An exposed hydrophobic patch bordered by charged side chains poses two problems at once: a binder must cover the nonpolar surface without stranding the polar groups beside it. The site here, on an archaeal nucleotidyltransferase domain-containing protein, was of this kind, with isoleucine-rich strands flanked by arginines and acidic residues. The binder was a nanobody. Every structure and outcome described was computed rather than measured.

Target sequence: MGEEERIDAILIWGSYAKREESARSDVDICIVAPGVDPYLLYKRTLKVGGLDGRLDIKIFELLPLYLKMEVIRDHEIIYARDRLRLYEYFYFFRKLWADQKRRQRL

Starting nanobody: DVQLVESGGGLVQPGGSLRLSCAASGDISSILFAGWYRQAPGKQRELVATILSDTMPFYADSVKGRFTISRDNAKNTVYLQMNSLRPEDTAVYYCNALVTLRSGGPGRYWGQGTLVTVSS

A model of the two together, with the target as the first chain:
């Protein structure tokens, strides 16, 4: 991990954050780090495992937009450097999503 | 169920050190990740440090370089080594952990807290 102080947020998302699954679901974690090379960060996470392999780690910047929107829509913040800036960053993708939907309607 | 118990708090002079421990017991198979939070009088609870895995710790800017989070998975215990303590570090420190239960599924738990007072 090159510059760990540049991590902007760590989020829980997916079924655990939605409270849809309680027993056998993996716990989905999303790391938000726009100031870090996402492929280097991803390689670091491949070496990370829970003791029983139930922790699934994703890099927000590598997600396709529809999955970014899933994270934005339903998450729990474990860590955020600056919650206001995080929500401003999320809002950018909400606008991008809305624009994409308008174009597709054409 | 699962119980998290913090220990190691106390009164210490500025510049001193303390080591906090958070031991998980009960229906626990493993700790998935854990963190330390603190709440000073009149302030909201804030993240101090979290450890996603043995190799991925994260720190609040206010403690970076002074505090070290670590974990002992065999003991289901998380530690916070606090060095170069300052009066503004005075707070009740809480452990929070996401664990895998032996009965299945994840669970997230809080400890009751341990008081750290930094004062001359």

Numbering runs sequentially along each chain, not by an antibody scheme. At the start, binder F33 in CDR1 and F58 in CDR2 lay against target isoleucines. In CDR3, L98 and P106 covered target Y16 and V27, and R108 formed a salt bridge with target E76. Each candidate was compared with the baseline, the best design up to that point.

The first candidate, F58V/G105W, ranked far lower. Binder F58 had covered target I7 and I10, while G105 had shared a backbone hydrogen bond with target A23. Valine may have been too short or tryptophan too bulky, but no reliable pose emerged to settle the matter.

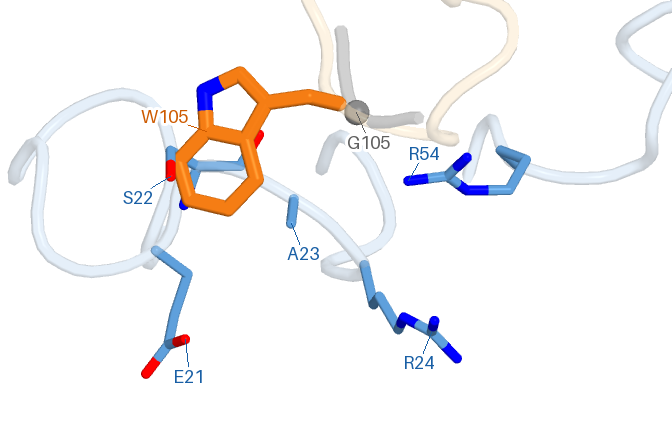
G105W laid onto the earlier pose near target S22, A23 and R24, with the old side chain gray, the new one orange and target residues blue. Here and below, any dashes link polar atoms that lie close in one sampled model; the text counts only contacts that most of the models share.

F33G/P106A was predicted to be very harmful. The nanobody could not be placed with confidence. Both edits removed nonpolar surface, plausibly uncovering target I12, I29 and I78 beneath the phenylalanine and target Y16 and V27 beneath the proline.

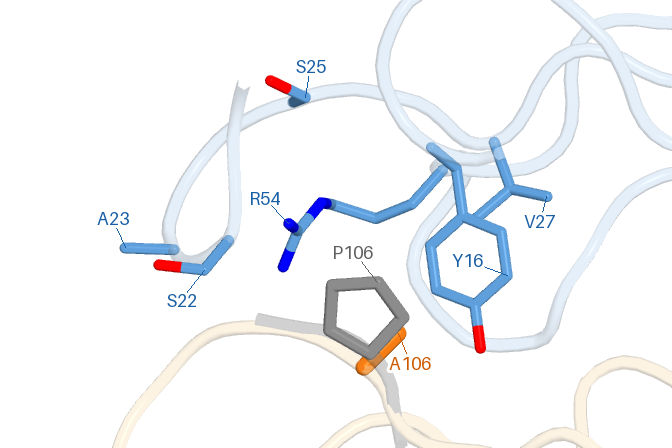
P106A laid onto the earlier pose, near target Y16 and V27.

F58W/T100Q came out behind in the prediction, again without a dependable pose. Binder T100 had only grazed target D52 and R54. Since both side chains grew, either might have fitted poorly.

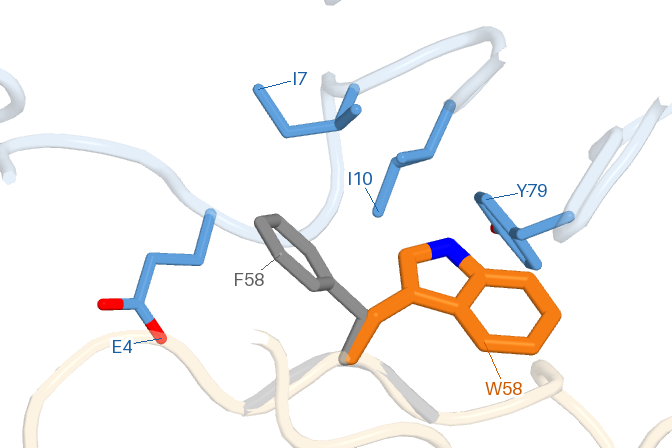
F58W laid onto the earlier pose, near target I7, I10 and Y79.

With S29Y/L98M the modelled interface improved, and this became the baseline. Tyrosine reached target D52, where serine had lacked a steady partner, and flexible methionine kept leucine's contacts with target Y16 and V27. Binder F33, T50 and F58 gained packing on target L55, I78 and Y79, respectively. This broader coverage apparently outweighed a lost hydrogen bond from binder Y37 to the backbone of target I78.

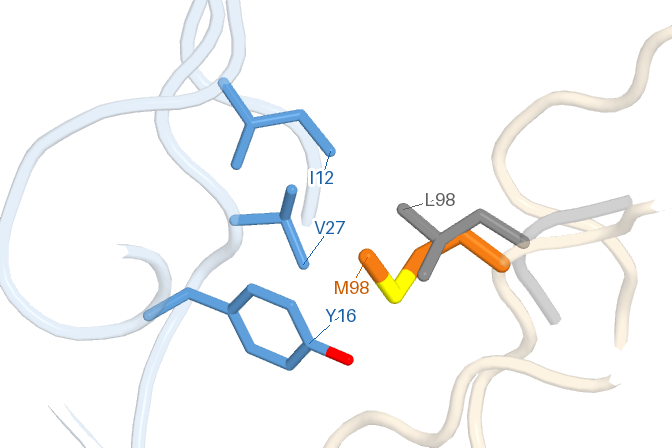
L98M beside target I12, Y16 and V27.

S30N/S53T left the ranking about level and was not kept. Asparagine gave up serine's hydrogen bond to target D52, and threonine left target V48. Binder L52 meanwhile settled against target I31 and I57, perhaps offsetting the losses.

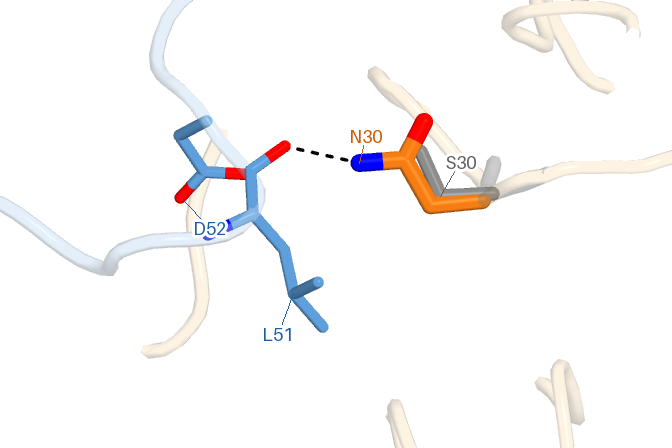
S30N beside target L51 and D52.

F33L/G104A was predicted to diminish binding. The aromatic ring had spanned target I12, I29, L55 and I78, of which leucine retained only I78. Alanine, like glycine, merely brushed target A23. The likelier cause was therefore leucine, hydrophobic but too small for the patch.

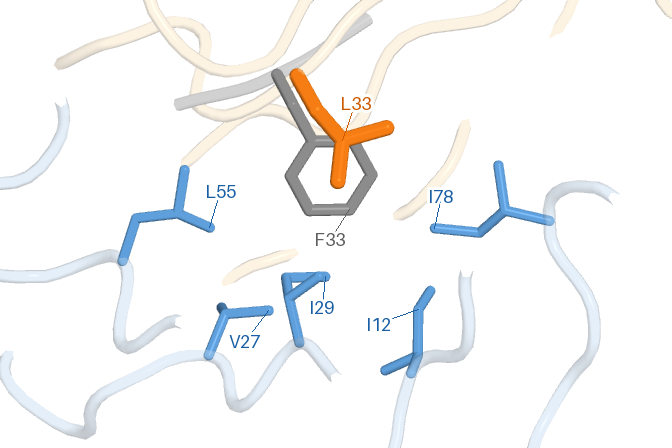
F33L among target I12, I29, L55 and I78.

F58H/G105W fell far behind in the prediction and yielded no trustworthy pose. Histidine put a more polar ring where phenylalanine had met target I7, I10 and Y79. Tryptophan may also have crowded CDR3, but because it again accompanied an edit at binder position 58, the effects could not be separated.

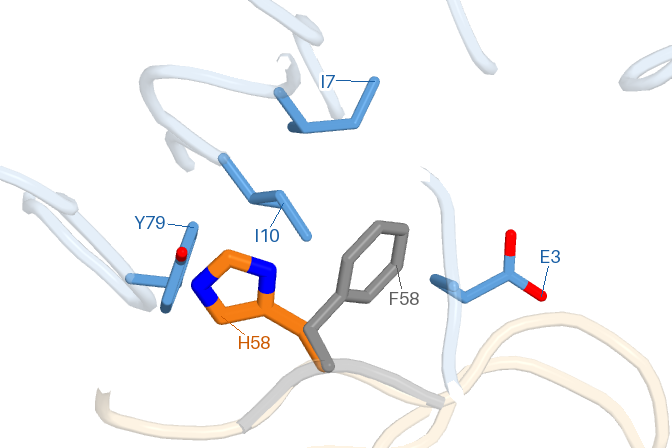
F58H laid onto the earlier pose, near target I7, I10 and Y79.

M98L/G105A ranked lower. Leucine held target V27 but not Y16, and alanine found no lasting partner. Binder Y37 regained its hydrogen bond while T50 and F58 lost their recently gained contacts. This partial return to the starting arrangement suggested that methionine influenced how the whole nanobody sat.

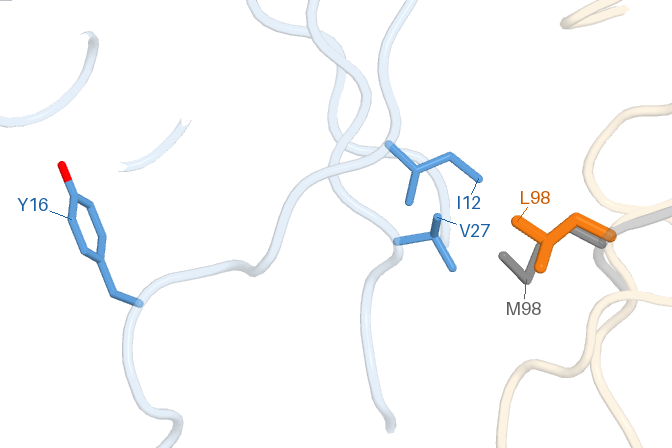
M98L beside target I12, Y16 and V27.

Y29S/G105P was predicted to be harmless but no better, so the baseline stayed. Serine lost the contact with target D52, whereas proline rested against target E21 and S22. The two changes may have cancelled, or both may have mattered little.

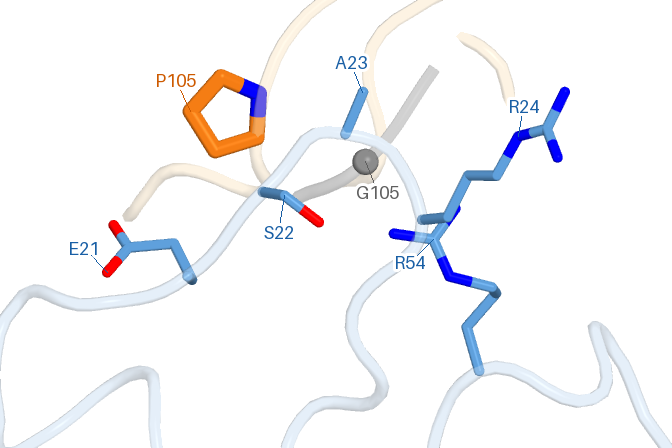
G105P beside target E21 and S22.

T50F/P57T was predicted to boost binding and was carried forward. Phenylalanine offered target I78 a larger nonpolar face than threonine had, and binder F33 extended its reach to target V27. Binder position 57 made no steady contact before or after, which pointed to the new ring, although removing a proline could have relaxed the loop.

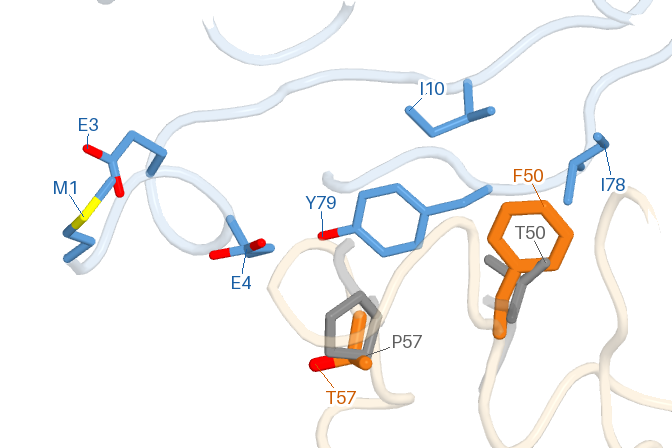
T50F and P57T with target I10, I78 and Y79.

Under F50T/M98L, a double reversion, the modelled interface deteriorated sharply. Threonine lost target I78 and only skimmed target I10, while leucine still touched target Y16 and V27. Hydrogen bonds from binder S30 to target D52 and from binder T55 to target R44 disappeared. Polar contacts gained elsewhere, including a salt bridge from binder D61 to target R81, evidently did not compensate.

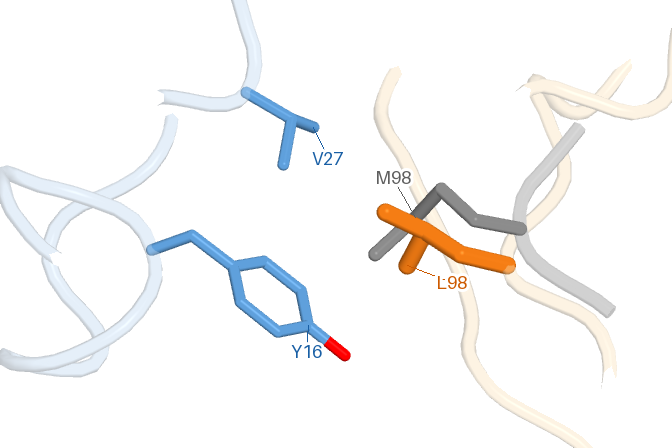
M98L beside target Y16 and V27.

T100S/P106V came out ahead in the prediction and became the baseline. Serine preserved threonine's hydrogen bond to target D52 and its packing on target R54. Valine kept target Y16, exchanged target V27 for R54, and formed a backbone hydrogen bond with target A23. Unlike proline, valine has an amide hydrogen and no ring restraining its backbone, either of which could have allowed that pairing. Binder L52 also gained contact with target V48.

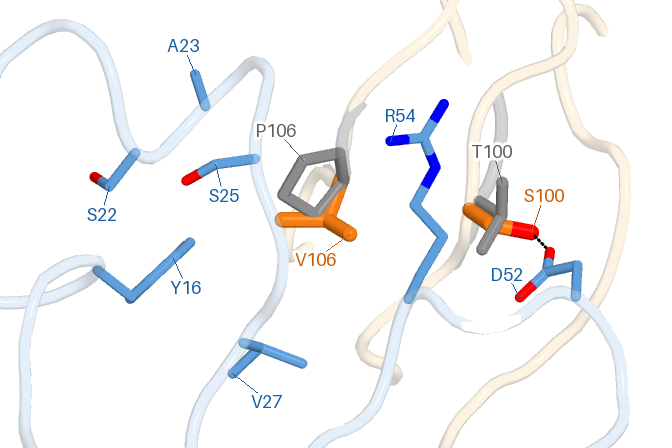
P106V and T100S with target Y16, A23, D52 and R54.

Y29G/T55I was predicted to be harmful. Glycine gave up target D52. Isoleucine found target K47 and V48, but the backbone hydrogen bond to target R44 was lost. A side chain can affect a backbone bond by repositioning its loop, as may have happened here.

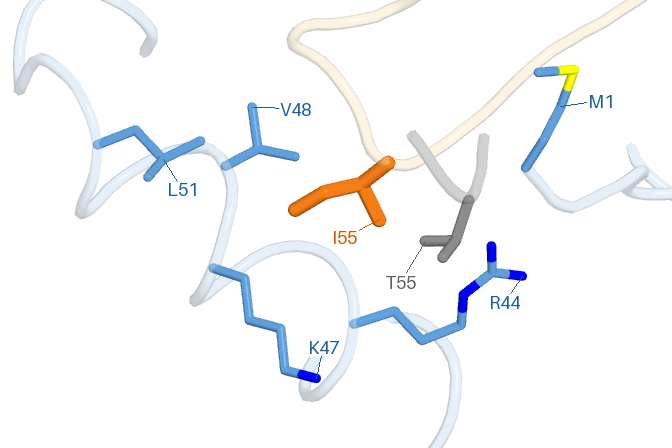
T55I near target R44, K47 and V48.

L32T/F50Y ranked far below the baseline, and its placement was uncertain. Binder L32 had leaned on target R54, and F50 on target I10 and I78. Each edit introduced a hydroxyl at a packing position, and burying such groups without partners would be expected to cost binding energy.

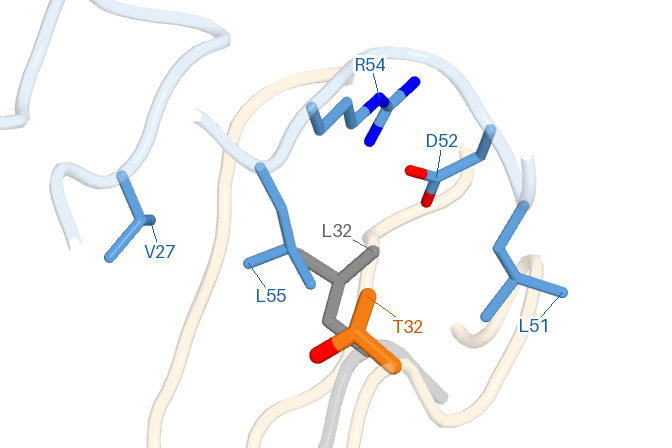
L32T near target V27, R54 and L55.

T55D/G104S made no appreciable difference in the prediction and was set aside. Aspartate retained the backbone hydrogen bond to target R44 without adding a salt bridge, and serine scarcely reached target R24. Both positions appeared to accept these small polar replacements.

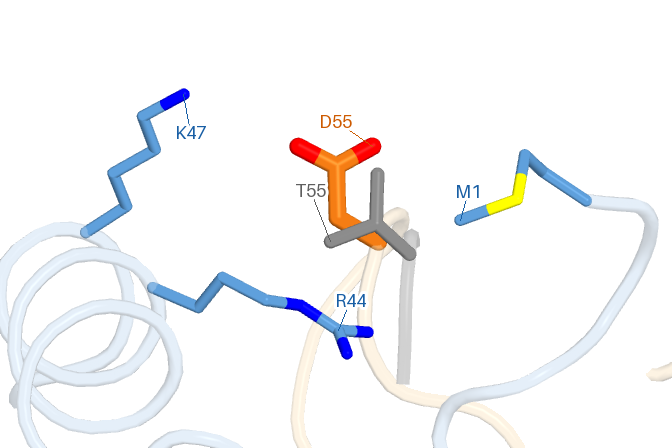
T55D near target R44 and K47.

The modelled interface deteriorated with F50G/T55I. Glycine left nothing to cover target I10 and I78, and binder F33 lost target I12, V27 and I29. Isoleucine met target T45, V48 and I57, but the bond to target R44 was again missing. New packing elsewhere seemed a poor substitute for the aromatic contacts on the strands.

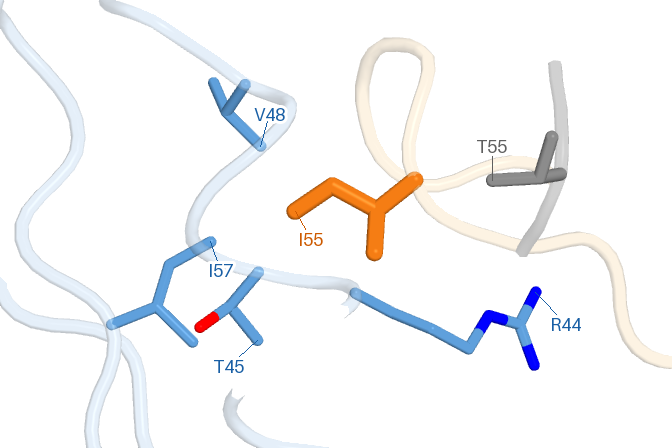
T55I near target R44, T45, V48 and I57, with the old binder laid onto the new pose.

F50Y/G105A was predicted to diminish binding greatly. Tyrosine kept target I78 but lost target I10, binder F58 parted from target Y79, and alanine hardly touched target A23. Both candidates containing F50Y had thus ranked far lower, consistent with a hydroxyl being ill suited to these isoleucines, though neither tested it alone.

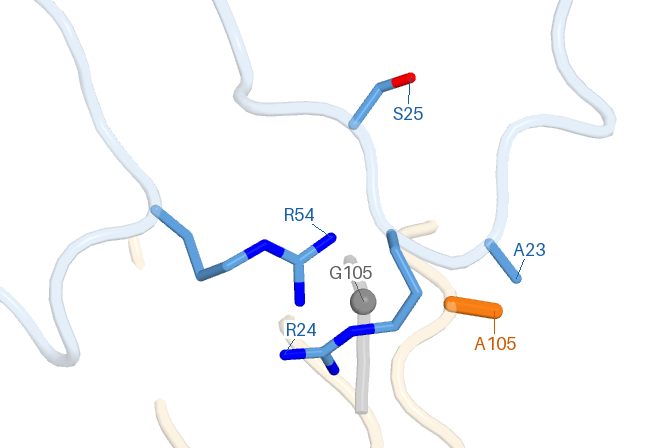
G105A near target A23, R24, S25 and R54.

Y29R/F50M came out behind in the prediction. Arginine still lay against target D52 but brought its positive charge close to target R54. Methionine kept target I10 and I78, yet binder F33 and F58 lost target V27 and Y79, respectively. Charge repulsion, the loss of a rigid ring, or both could have been responsible.

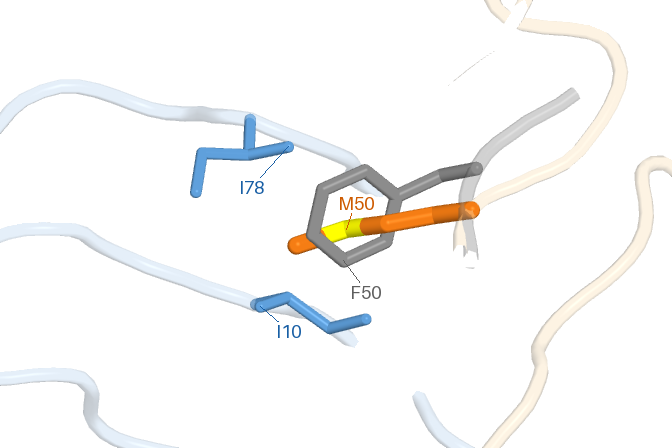
F50M against target I10 and I78.

G104L/R108A ranked much lower. Alanine abolished the salt bridge to target E76, and the nanobody shifted, placing that alanine on target K47 and the leucine loosely near target E5 and R44. Binder Y29, L32 and L52 all lost contacts. The salt bridge may have fixed the orientation, though leucine in place of a loop glycine could also have disturbed it.

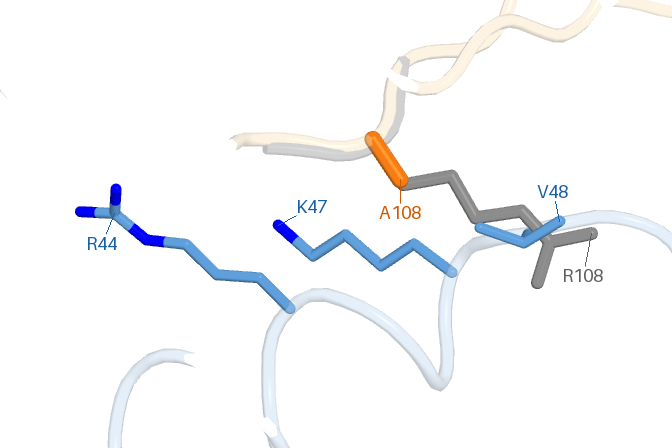
R108A near target R44, K47 and V48, with the old binder laid onto the new pose.

The best design overall carried S29Y/T50F/P57T/L98M/T100S/P106V. It ranked far higher than the starting nanobody, and its interface was predicted with moderate confidence.

Final sequence: DVQLVESGGGLVQPGGSLRLSCAASGDIYSILFAGWYRQAPGKQRELVAFILSDTMTFYADSVKGRFTISRDNAKNTVYLQMNSLRPEDTAVYYCNAMVSLRSGGVGRYWGQGTLVTVSS

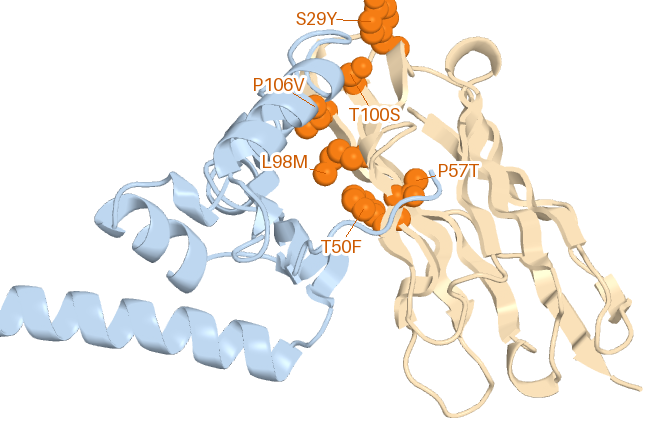
The final complex, with the target pale blue, the binder pale orange and side chains that differ from the start as orange spheres.

For this target, the predictions favored a hydrophobic center of phenylalanines at binder positions 33, 50 and 58, spread over the target's isoleucines, with M98 and V106 covering target Y16. Around that center they favored specific polar pairings: binder S30 and S100 with target D52, binder R108 with target E76, and backbone bonds from binder V106 to target A23 and from a small polar residue at binder position 55 to target R44. Binder Y29, L32 and L52 supplied further packing.

The predictions disfavored candidates that shrank the central rings or made them more polar, put isoleucine at binder position 55, brought a positive charge near target R54, or replaced binder G104 or G105 with a bulky residue. Because the edits came in pairs, each preference for a single position remained an inference.